The target is the bacterial flagellar protein FlbD: MIKLTRFDGSEFAVNADFIKFVEAAPDTIVTLTSDQKLLVLETVDEVIERVIEYKRLAYGRLPEKIDRGNEEKVIES

The starting design is a 79-residue minibinder: MNPRELLRAALAADTSDDRTWPVYDYVRTRSLPVLRRALRVYRRHFRREVRRAGRRYKFYRDLKALIKLIRKWIRRAEQ

Here is the predicted structure of the unmutated complex.
């Protein structure tokens, strides 16, 4: 689930796996797999960021650093 | 479809999102005179219902937001 905001300011949660399209026209429209269309205040990029973070939390981790568990030897001093 | 028909359809919708999308699709495809007429129709209805029920009007939040949406598009069209 990701939280989004309707243009009236109300918050709601949507299953990110049900998002079909996210487009600016010019305001942000989220189209669900049911073809229902939602007008949201978030930008397209903000929606994409939340979907990415949802997938990172739900399906595993993405490496941000080379080897998170690396205990750095101070031998390169 | 005219602004009165648009309002009637919006009030008949089952959810806030199903109420919002048709109005948004309408206002982004119409000329400024039509948008001004739509604003007048929506504001008159809103004021009438608020006079009767105040903030307890069932669609108080929804119509307030739809009026704001129509105004936003009027401002875009006037630029």

The site on FlbD combines strand residues R6, S10, I29 and Q36 to L39 with loop residues F7, D8 and A25 to D27. It offers nonpolar side chains, notably F7, I29 and L39, alongside the charges of R6, D8 and D27. The binder meets it with helix 2, through residues from D17 to R28, and helix 4, from R61 to R76. All structures and outcomes here are computed, and none has been confirmed by experiment. Each variant is made by mutating the running best, initially the starting design, and is compared with it.

## Variant 1: W21M

Relative to the running best, W21M is predicted to bind about the same. The tryptophan in helix 2 rests against target I29 and K37; methionine keeps both contacts and also reaches L39. A slimmer nonpolar side chain seems an adequate substitute for the ring, but the mutation is not kept.

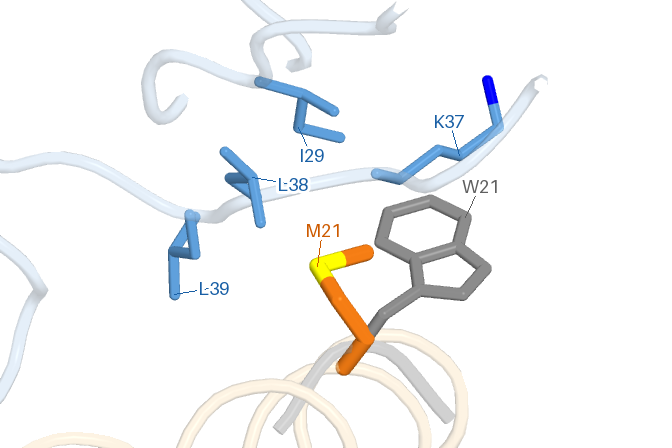
W21M beside target I29, K37, L38 and L39, with the old side chain gray, the new one orange and target residues blue. In every panel, a dashed line is a polar contact in that particular model; the text goes by what most predictions agree on, which may be fewer bonds.

## Variant 2: P22A

Versus the running best, the P22A variant is predicted to be the stronger binder. Neither residue makes a lasting contact with the target, so contacts do not explain the gain. Proline lacks a backbone amide hydrogen, and alanine may therefore stabilize helix 2. P22A is carried forward.

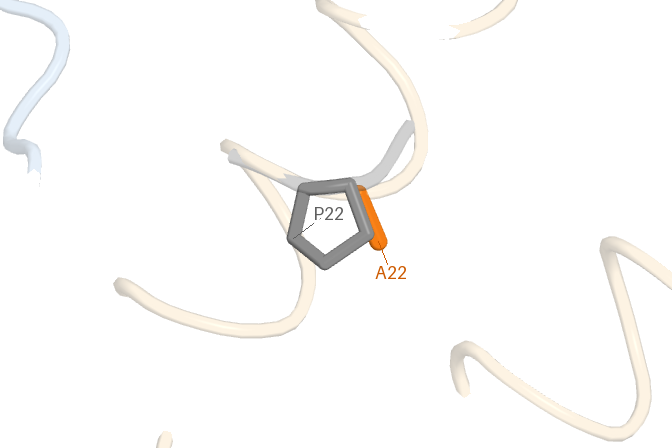
P22A, with no target residue near enough to be drawn.

## Variant 3: D17Q/R76I

Given D17Q/R76I, binding is expected to be greatly diminished. Binder D17 forms a salt bridge with target R6 and lies against L38, while binder R76 pairs with target D27. Both charges are removed, and the variant cannot be placed reliably on the target. Either mutation, or both, could be responsible.

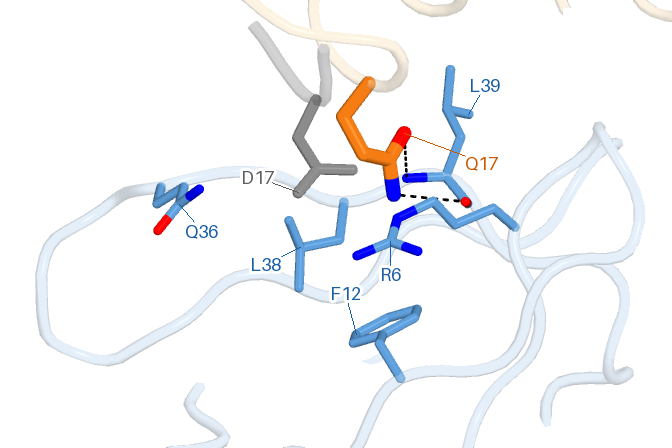
D17Q with target R6, Q36, L38 and L39.

## Variant 4: Y24S

Y24S in the binder is expected to lower affinity for the target. This helix 2 tyrosine hydrogen-bonds to target D27 and to the backbone of A25 and D27, while nestling against D27, I29 and L39. Serine only grazes L39, and is probably too short to bring its hydroxyl to the loop.

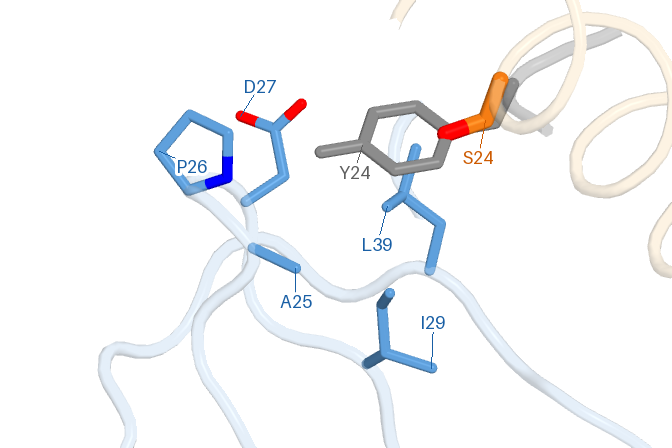
Y24S with target A25, D27, I29 and L39.

## Variant 5: Y24K/R76K

For Y24K/R76K, predicted binding moves sharply downward. No dependable binding mode emerges to show what replaces the tyrosine's contacts or the arginine's salt bridge with target D27. Lysine is plausibly a poor substitute for a ring beside target I29 and L39, although the two mutations are not separated here.

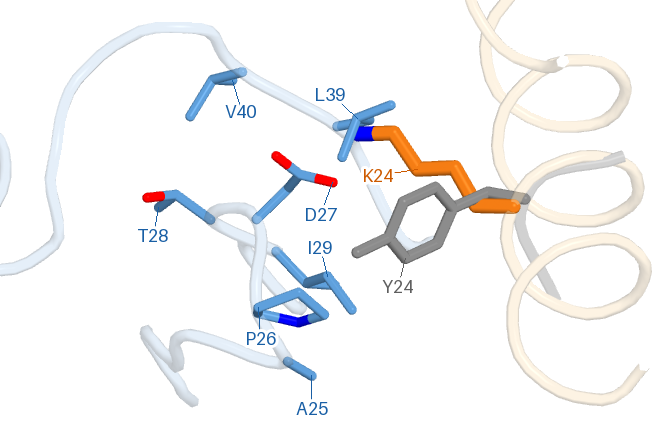
Y24K, laid onto the earlier design's pose, with target A25, D27, I29 and L39.

## Variant 6: D17V/Y24K

With D17V/Y24K, the predicted affinity of the binder falls steeply, and its position on the target becomes uncertain. Valine cannot form the salt bridge with target R6, and lysine lacks the ring that covered target I29 and L39. Both losses from helix 2 may contribute.

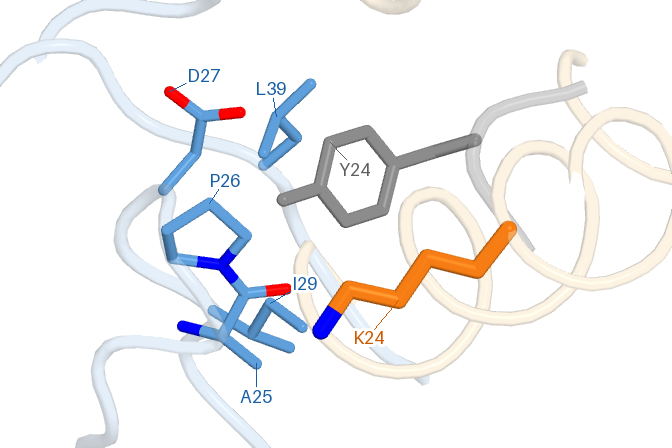
Y24K, superposed on the earlier design's pose, near target A25, P26, D27, I29 and L39.

## Variant 7: L69V

Relative to the running best, L69V is modelled as binding about equally well. The leucine in helix 4 contacts target F7 and L39, whereas valine reaches only F7. Binder Y24 also trades target I29 for F7, and binder K72 loses its contact with F7. A smaller aliphatic residue appears tolerable, but leucine is retained.

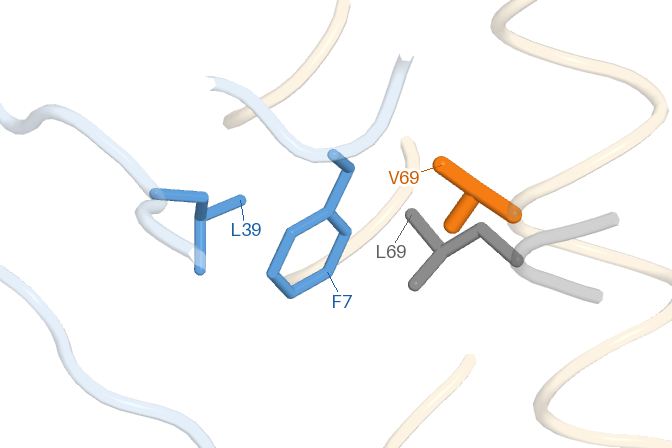
L69V with target F7 and L39.

## Variant 8: D17E

Versus the running best, the D17E variant is predicted to be much the weaker binder. Glutamate preserves the charge that paired with target R6, yet yields no reliable bound arrangement. Charge alone seems insufficient, and the extra methylene may spoil the fit against target R6 and L38.

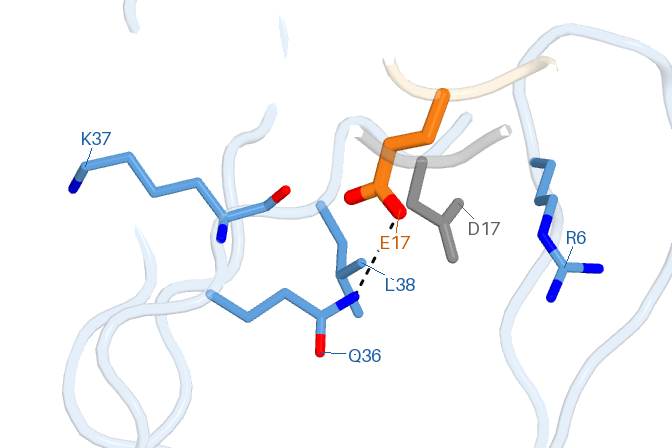
D17E with target R6, Q36, K37 and L38.

## Variant 9: D17S

Given D17S, much weaker binding is expected. Serine loses the salt bridge and merely brushes target R6, Q36, K37 and L38, while binder Y24 slips off target I29. Together with D17E, this suggests that the position needs both the charge and the length of aspartate.

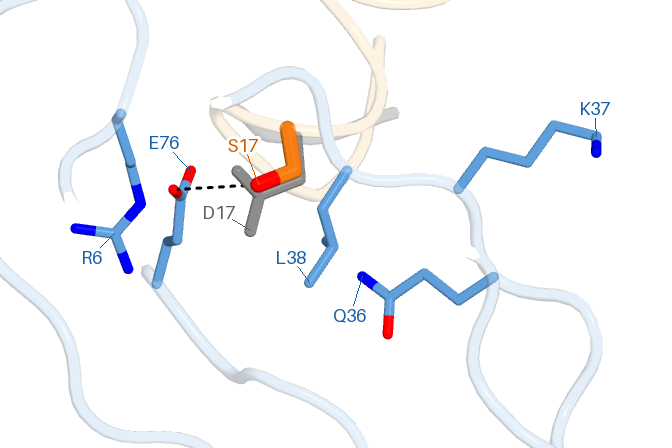
D17S beside target R6, Q36, K37 and L38.

## Variant 10: Y24F/R76E

Y24F/R76E is expected to lower affinity severely, and leaves the binder without a well-defined placement. Phenylalanine lacks the hydroxyl with which tyrosine can bond to the target loop at A25 and D27. Glutamate at binder position 76 would likely repel D27, which arginine attracted. How much each matters is unresolved.

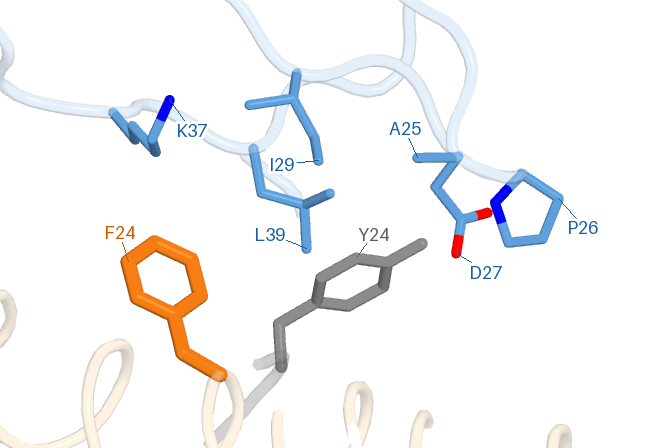
Y24F, overlaid on the earlier design's pose, with target A25, D27, I29 and L39.

## Variant 11: R28I

For R28I, the predicted direction of binding is steeply downward. In the running best, this helix 2 arginine only skims target A25 and I29, and isoleucine skims A25 alone. Elsewhere, binder L69 loses target L39, and binder D62 no longer lies near target D8. These modest changes do not account for so large a loss.

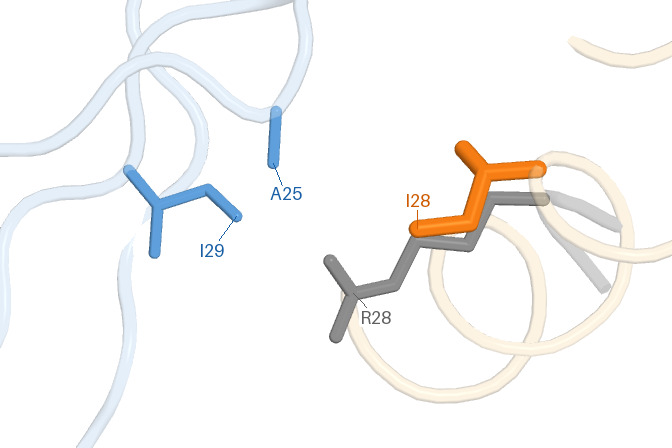
R28I with target A25 and I29.

## Variant 12: W21M

With W21M, now made alongside P22A, the predicted affinity rises. Methionine sits against target I29 and K37 just as tryptophan did, so the contacts offer no explanation. Since the same mutation was neutral next to proline, its benefit may depend on the local shape of helix 2. W21M joins P22A in the running best.

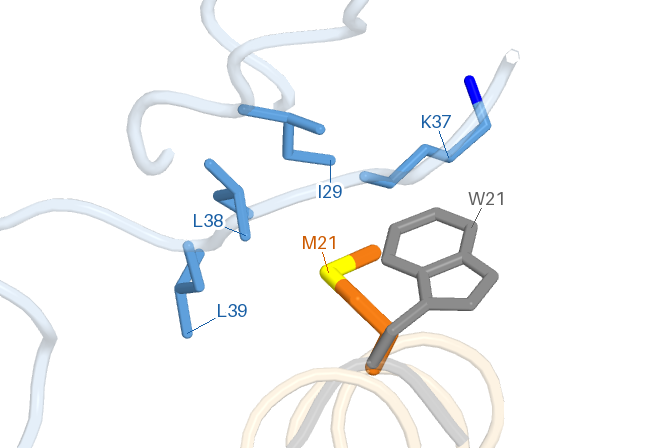
W21M with target I29, K37, L38 and L39.

## Variant 13: L66H/K72E

Relative to the running best, L66H/K72E is predicted to bind better. In helix 4, position 66 has no persistent target contact before or after. At position 72, glutamate still lies against target F7 but gives up lysine's salt bridge with D27. Binder A65 loses contact with target D8, and binder D62 is no longer close to that like charge, which may relieve repulsion. Neither mutation can be credited alone, and both are carried forward.

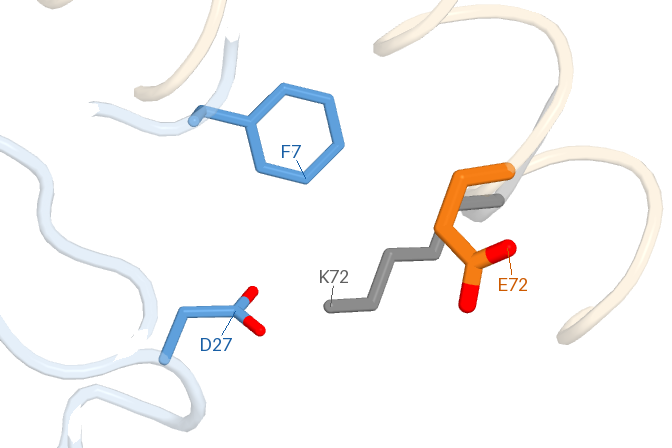
K72E with target F7 and D27.

## Variant 14: R76K

Versus the running best, the R76K variant is computed to be the weaker binder. Lysine maintains the salt bridge with target D27, while binder A65 regains target D8 and binder L69 loses target L39. Arginine's longer reach and planar guanidinium group may engage the carboxylate better.

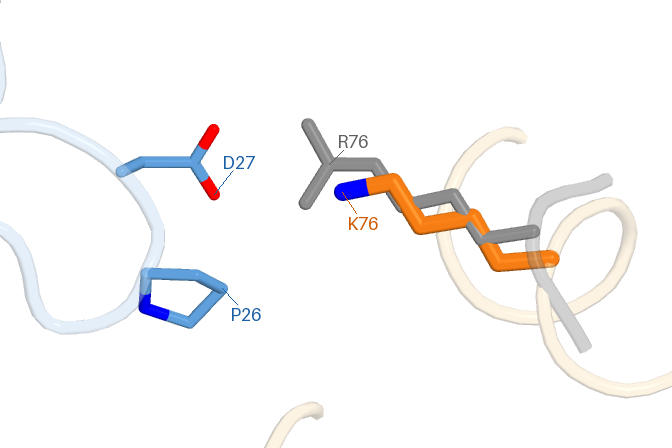
R76K with target P26 and D27.

## Variant 15: L69W

Given L69W, binding is expected to be heavily diminished. Leucine fits against target F7 and L39, but the tryptophan variant cannot be positioned with confidence. Because valine was tolerated earlier, excess bulk is the likeliest cause.

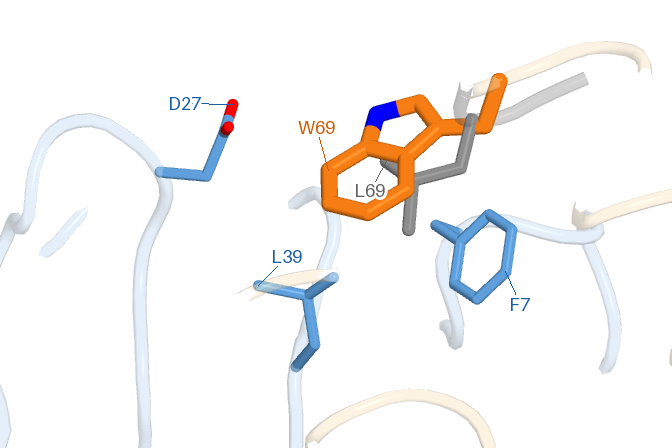
L69W with target F7, D27 and L39.

## Variant 16: M21D

M21D in the binder is expected to lower affinity greatly. In the running best, methionine covers target I29, K37 and L39, whereas aspartate gives no trustworthy complex. Despite the target's nearby lysine, this patch seems to favor the nonpolar surface that both tryptophan and methionine supply.

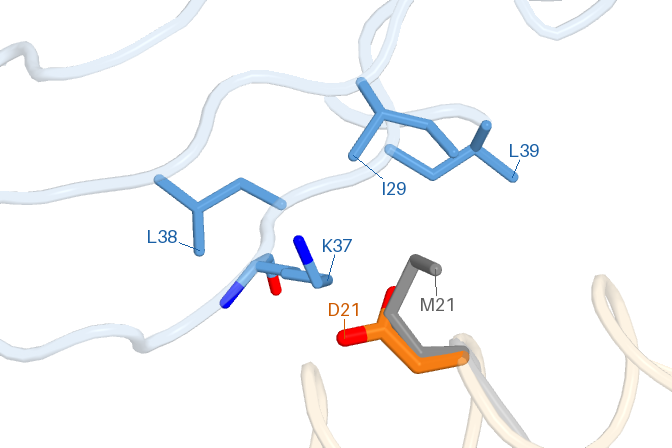
M21D, laid onto the earlier design's pose, with target I29, K37, L38 and L39.

## The final design

The best design overall carries W21M/P22A/L66H/K72E: MNPRELLRAALAADTSDDRTMAVYDYVRTRSLPVLRRALRVYRRHFRREVRRAGRRYKFYRDLKAHIKLIREWIRRAEQ

It is predicted to bind far better than the starting design, and its interface is modelled with confidence.

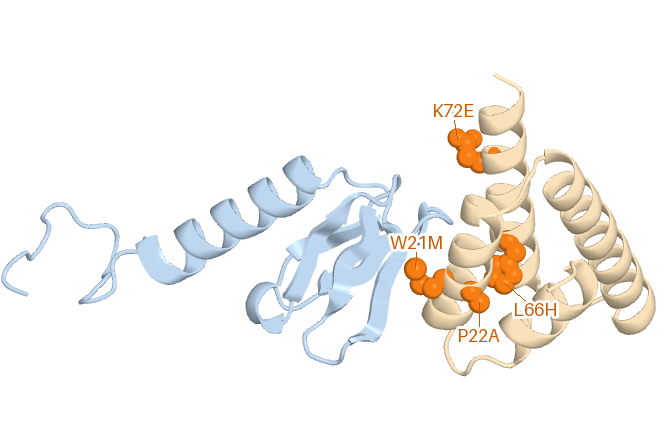
The final complex, with the target pale blue, the binder pale orange and the side chains that differ from the start as orange spheres.

On helix 2, the predictions favor aspartate at 17 to pair with target R6, and a nonpolar residue at 21 against target I29, K37 and L39, preferably methionine with alanine at 22. They favor tyrosine at 24, which combines nonpolar packing with hydrogen bonds to the target loop. Arginine is preferred at 28, where it bonds to the backbone of target A25 in the final complex.

On helix 4, they favor a moderately sized aliphatic residue at 69 against target F7, and arginine at 76 opposite target D27. Histidine at 66 and glutamate at 72 are supported only as a pair. Binder T20, R61, K68 and W73 also meet target L39, D8, F7 and P26, respectively, but alternatives there are untested. The predictions argue against altering the length or charge of D17, placing an acid at 21 or proline at 22, shrinking Y24, replacing R28 with isoleucine or R76 with lysine, and crowding position 69 with a large ring.